Biochemist: A tyrosine stands in a loop at one edge of the site on our target, a DUF433 domain-containing protein from Halonotius roseus.

The target reads: MVTIVETPDTLNGEPRIAETRIGVLDIAELVLDSGYTPADTADQLDLEVTAVYHALVYYHDHTEQMRELRRERSETEKILSQSAIQPPTHVQQSRSTLTNTSPASS

The starting minibinder reads: SIFNNLPLLYVKFRQQAEDLGPEGKELFKEFVIALYNLRHTPKDSPERKWWEDFFERVAKKLLKLIEEAAQ

Co-folded model of the target and the binder:
Amino acid sequence: MVTIVETPDTLNGEPRIAETRIGVLDIAELVLDSGYTPADTADQLDLEVTAVYHALVYYHDHTEQMRELRRERSETEKILSQSAIQPPTHVQQSRSTLTNTSPASS
Amino acid sequence: SIFNNLPLLYVKFRQQAEDLGPEGKELFKEFVIALYNLRHTPKDSPERKWWEDFFERVAKKLLKLIEEAAQ
């Protein structure tokens, strides 16, 4: 028996396949966005194929919720990309050092 | 190679990272940062290889951590 659940302490409350940490949006991104078949998705994630289909049905039945989740993931990714993790300064500036002559923008 | 199945790796790492506690969550954040920068760093830029190397190191650490936790 496959159910879709939302619990606050797992996957930040995202809809997921019960007893797993595999979200509905995760399944949608593989099957709908990346072209994996439902069968291959089930095999790769160690799921019954019926669980994959339940997630896809849930996705299509909750389109506004799914759009919001996609937006939130995109915003999180963008914010994280502004982190302190950067290539060493000598790597970043190697090609542009000769074109910048002043700290003040000219 | 590790770059051939990025959508699948993302899902696997996201699913597993919360089970691995703070270390897994931190490595997953690094993985996301690496993916974002690979998408936004031109292949002919001086920093591209650095991001590729960083991504590979993070992905290998995550895979190792996940495999050890599955024991």

Structural biologist: Every structure and outcome here is a model's prediction, with nothing measured at the bench. The binder's first helix lies across target L30, L45 and nearby charges, its second along target E77 to I85, and its third against the stretch around target P87.

Biochemist: What comes of editing the binder with R14L+Q15G+Y36F+E47L?

Structural biologist: It is far inferior by the score, with no reliable pose. Binder R14 gives up salt bridges to target E14 and D26, and glycine may weaken the first helix, but four simultaneous edits obscure the cause.

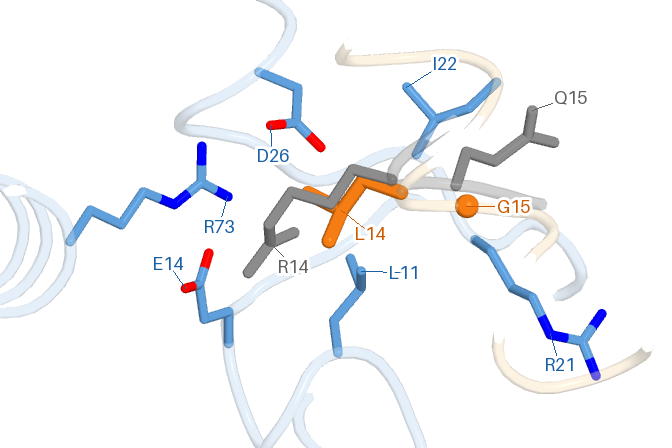
R14L and Q15G near target E14, R21, I22 and D26, with old side chains gray, new ones orange and target residues blue. Here and below, any dashes link polar atoms that lie close in one sampled model; the text follows the consensus of the predictions, so the two can differ.

Biochemist: And K12T+R14Y+E30L?

Structural biologist: By the score, inferior. The parent touches target L45 through binder K12 and target I85 through binder E30, whereas this variant cannot be placed confidently. Tyrosine also lacks the charge for R14's salt bridges.

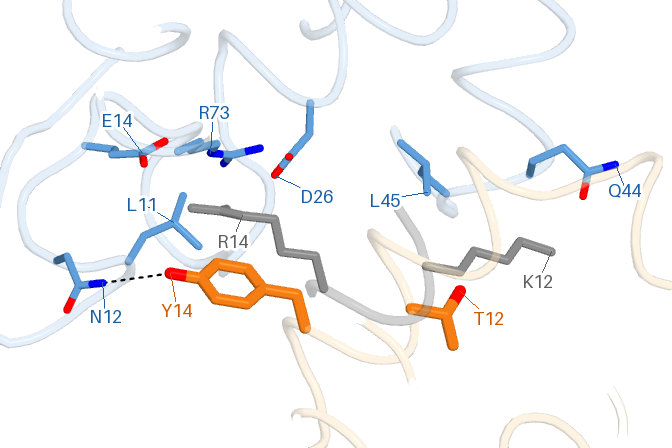
R14Y and K12T near target E14, D26 and L45.

Biochemist: What about V11K alone?

Structural biologist: That step is far inferior, and its pose is uncertain. Binder V11 nestles against target D26, L30 and L45. I infer that a long, charged side chain fits poorly between those leucines, even with an aspartate nearby.

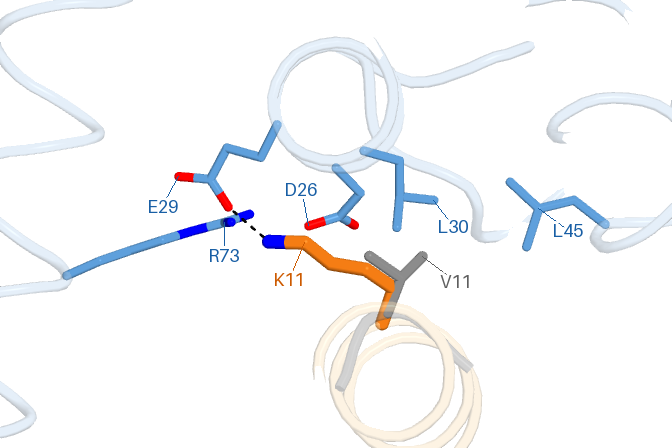
V11K beside target D26, L30 and L45.

Biochemist: How does Q15A fare?

Structural biologist: It is far superior by the score and becomes the parent. Glutamine touches target R21 and I22; alanine keeps only R21, while binder L8 gains target L45. A small, helix-favoring residue probably lets this helix settle more snugly.

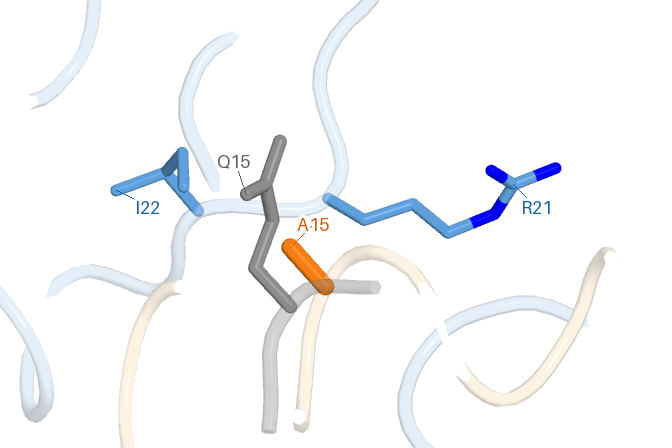
Q15A beside target R21 and I22.

Biochemist: Then A15Q+R39K+F54Y?

Structural biologist: The result is far inferior. Glutamine returns to target I22, undoing the previous edit, and lysine fails to keep binder R39's salt bridge with target E77. Binder Y54 still meets target I85, as phenylalanine does.

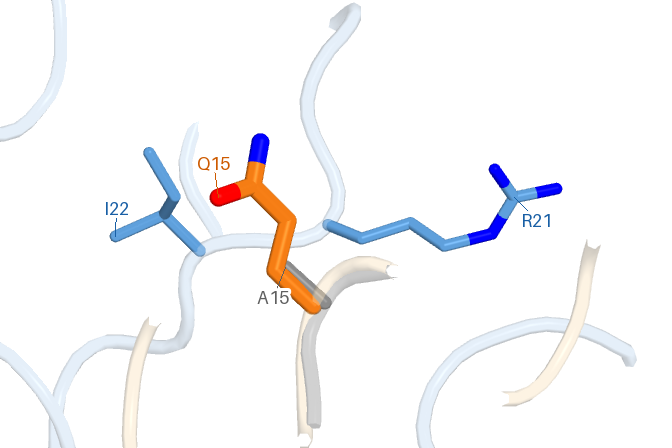
A15Q beside target R21 and I22.

Biochemist: What does L8Y+P46E+E47D do?

Structural biologist: It scores as inferior. Binder Y8 adds hydrogen bonds to target T41, and binder D47 makes one to target H90. However, position 46 leaves target S94 and R95, and binder N5 loses its hydrogen bond to target Y36. New hydrogen bonds need not mean a net gain.

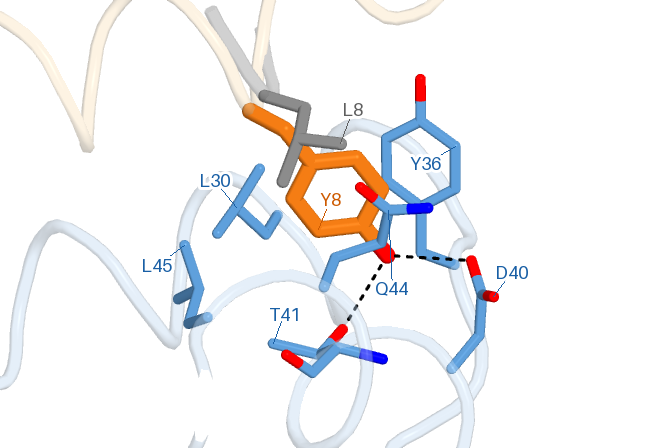
L8Y among target L30, Y36, T41, Q44 and L45.

Biochemist: And Y10S+A15I+F54I?

Structural biologist: This is inferior to the parent. The smaller residues at binder positions 10 and 54 lose target R73 and I85, respectively. Binder I15 trades target R21 for I22, and binder L8 and K12 leave target L45, perhaps because the added bulk displaces their helix.

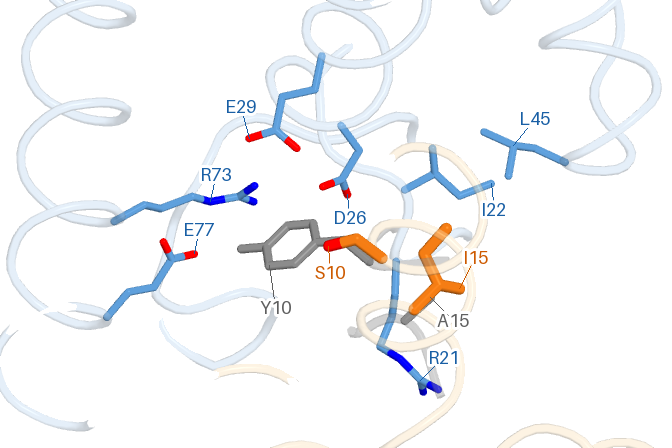
A15I and Y10S near target R21, I22 and R73.

Biochemist: Where does Y10E+Y36L+W50V land?

Structural biologist: On the inferior side, with a shifted pose. Binder E10 sits near the like charge of target E77, and binder L36 loses target K78 and S81. Binder W50 spans target I85 through P88, whereas valine reaches only P87 and H90.

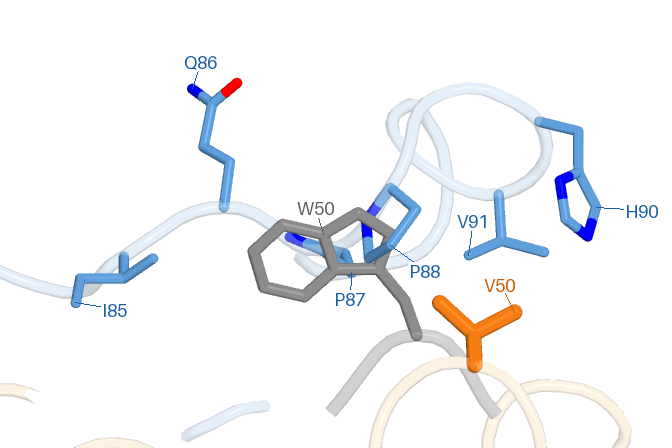
W50V near target I85, P87, P88 and H90.

Biochemist: What about R14W+W50F+F54M?

Structural biologist: Far inferior by the score, and no dependable pose emerges. Tryptophan cannot replace arginine's charge beside target E14 and D26, though the changes to the binder's rings facing target I85 to P88 may matter too.

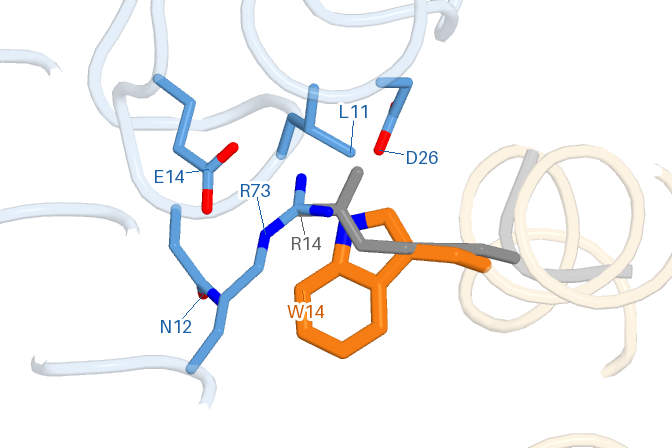
R14W near target L11, E14 and D26.

Biochemist: How about N37W+P42E+E47V?

Structural biologist: That is superior by the score, so all three carry forward. Binder N37 only grazes target S81, while tryptophan rests against it and hydrogen-bonds to its backbone. Position 47 moves from target P87 and Q92 to V91, a plausible nonpolar pairing. Position 42 has no stable contact either way, and the credit cannot be divided.

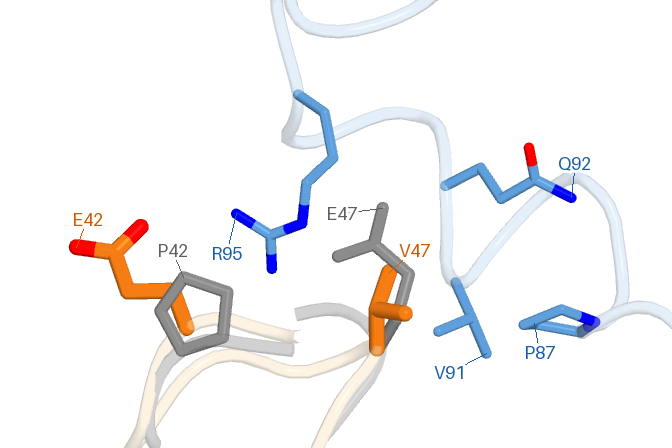
E47V and P42E, with target P87, V91 and Q92.

Biochemist: And K12L+Y36T+S45Q+P46K?

Structural biologist: The score marks it inferior. Binder L12 keeps target L45, and positions 45 and 46 contribute little contact before or after. Binder Y36 lies against target K78 and S81, but threonine only skims that helix, and neighboring binder W37 loses target S81. The missing ring may be responsible.

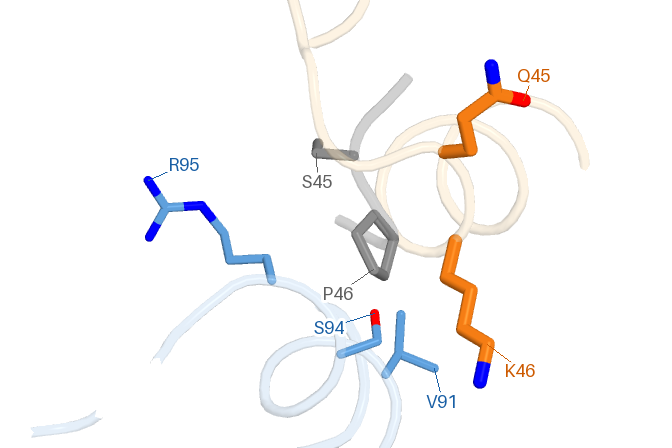
P46K and S45Q, with target V91, S94 and R95.

Biochemist: What does D53N change?

Structural biologist: The score is essentially level, and the parent stays. Neither residue has a lasting contact with the target, so this charge seems dispensable.

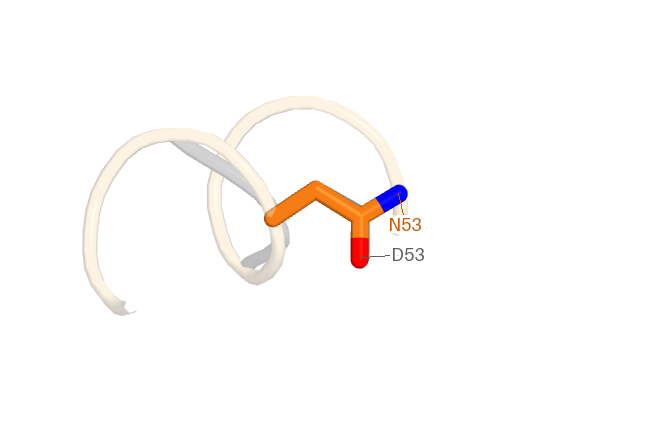
D53N, with no target residue close enough to draw.

Biochemist: Then A15Q+I33V+H40N+P46E?

Structural biologist: This step comes out far inferior. Binder V33 keeps target L80 and adds S81, binder E46 meets target S94, and position 40 stays clear. Binder Q15 regains target I22 and makes a backbone hydrogen bond with target R21, yet the earlier single edit makes this glutamine my main suspect.

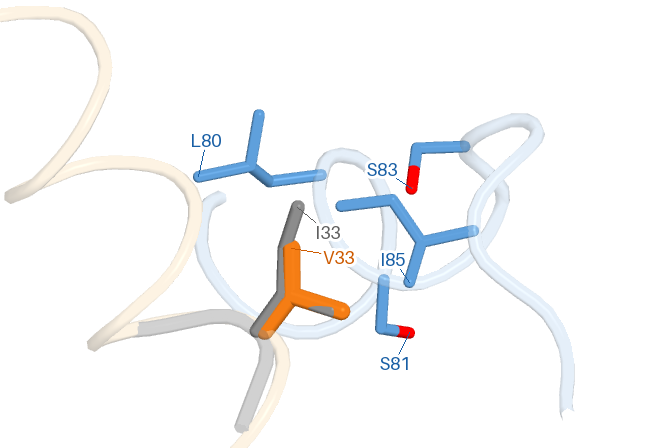
I33V near target L80 and S81.

Biochemist: And F3L+K12I+L63K?

Structural biologist: It is about even with the parent, which we keep. Binder positions 3 and 63 make no consistent contact. Binder I12 merely brushes target L45, where lysine rests against it, while binder V11 gains target I22.

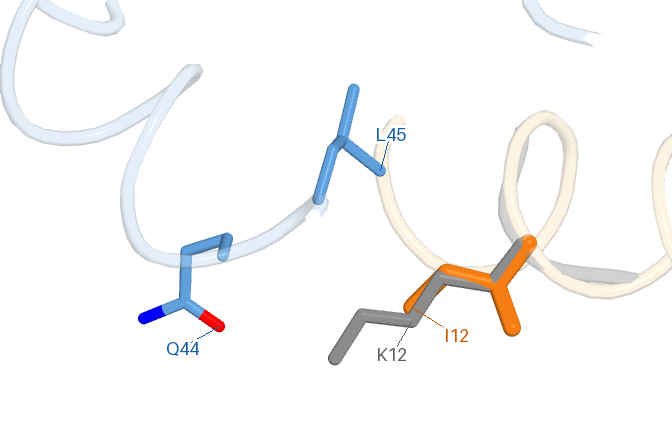
K12I beside target Q44 and L45.

Biochemist: What happens with R14F+V32R+W51K?

Structural biologist: By the score it is far inferior. Binder F14 touches target L11 and R73 but forfeits the salt bridges to target E14 and D26. Binder R32 pairs with target E77 while losing L80, and binder K51 keeps target P87 while losing I85.

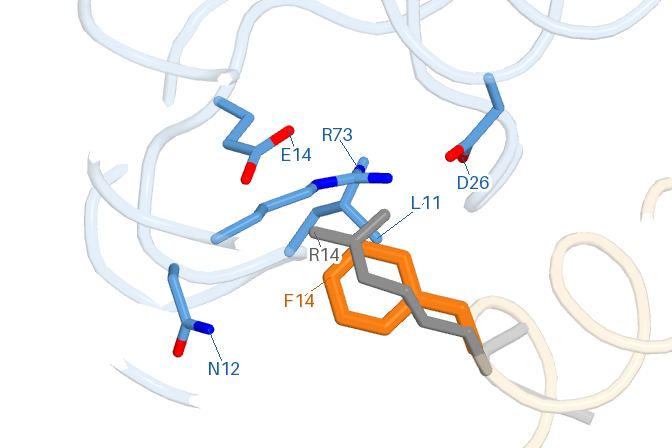
R14F near target L11, E14, D26 and R73.

Biochemist: How does V32H+W37T+V47W compare?

Structural biologist: It falls far below the parent in score. Binder H32 retains target E77 and L80, but binder T37 loses target S81, and binder W47 swaps target V91 for P87. That fits a role for W37, V47 or both, without isolating either.

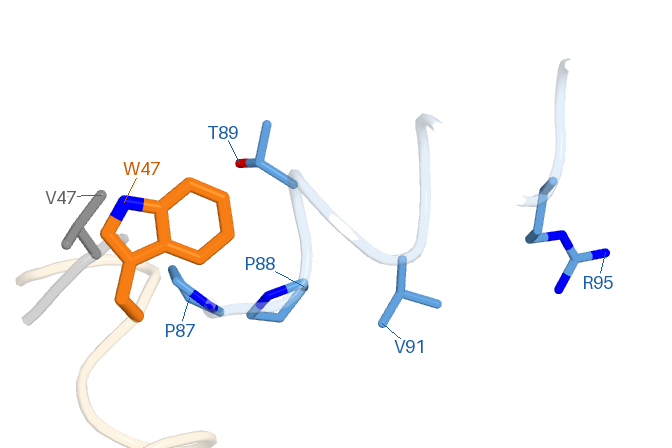
V47W near target P87 and V91.

Biochemist: And A17V+K29E+E56I+L63K?

Structural biologist: It proves superior by the score and becomes the parent. Binder E29 touches target L80, which the parent's lysine does not; the other edited positions have no regular contact. Binder E18 gains a salt bridge with target R21 and a hydrogen bond to target L11's backbone, while binder W37 loses its hydrogen bond. The contacts don't reveal which edit helps.

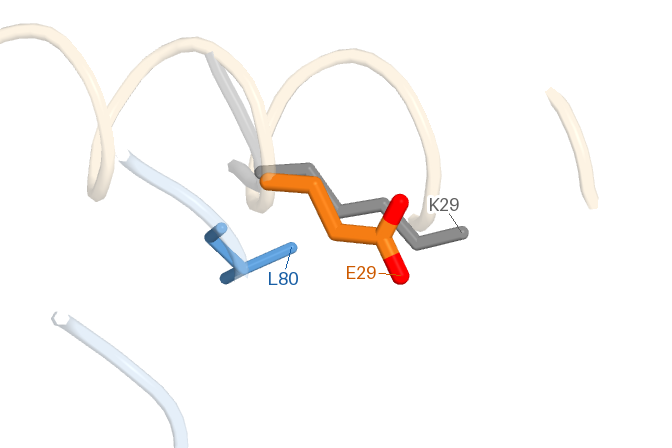
K29E beside target L80.

Biochemist: Which design is best overall?

Structural biologist: That one, carrying Q15A+A17V+K29E+N37W+P42E+E47V+E56I+L63K. It is far superior to the start by the score, with a confidently predicted interface.

Its sequence is: SIFNNLPLLYVKFRAQVEDLGPEGKELFEEFVIALYWLRHTEKDSPVRKWWEDFFIRVAKKLKKLIEEAAQ

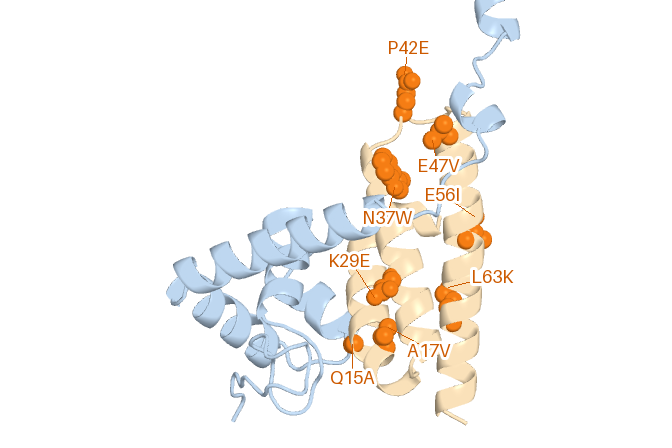
The final complex, with the target pale blue, the binder pale orange and side chains that differ from the start as orange spheres.

Biochemist: So what does this target want from a binder?

Structural biologist: On the binder's first helix, the predictions favor nonpolar L8 and V11 against target L30 and L45, and alanine at 15 beside target R21, flanked by acidic binder E18 and D19. They also favor binder R14 facing target E14 and D26, despite the like charge of target R73 nearby.

Further along, they favor binder V32 and I33 on target L80, aromatic binder Y36 and W37 by target S81, and binder V47, W50, W51 and F54 covering target I85 to V91.

The clearest things to avoid are lysine at binder position 11 and glutamine at 15. Replacing binder R14 with an uncharged residue or shrinking the interface's aromatic side chains also looks costly, though that evidence comes only from combined edits.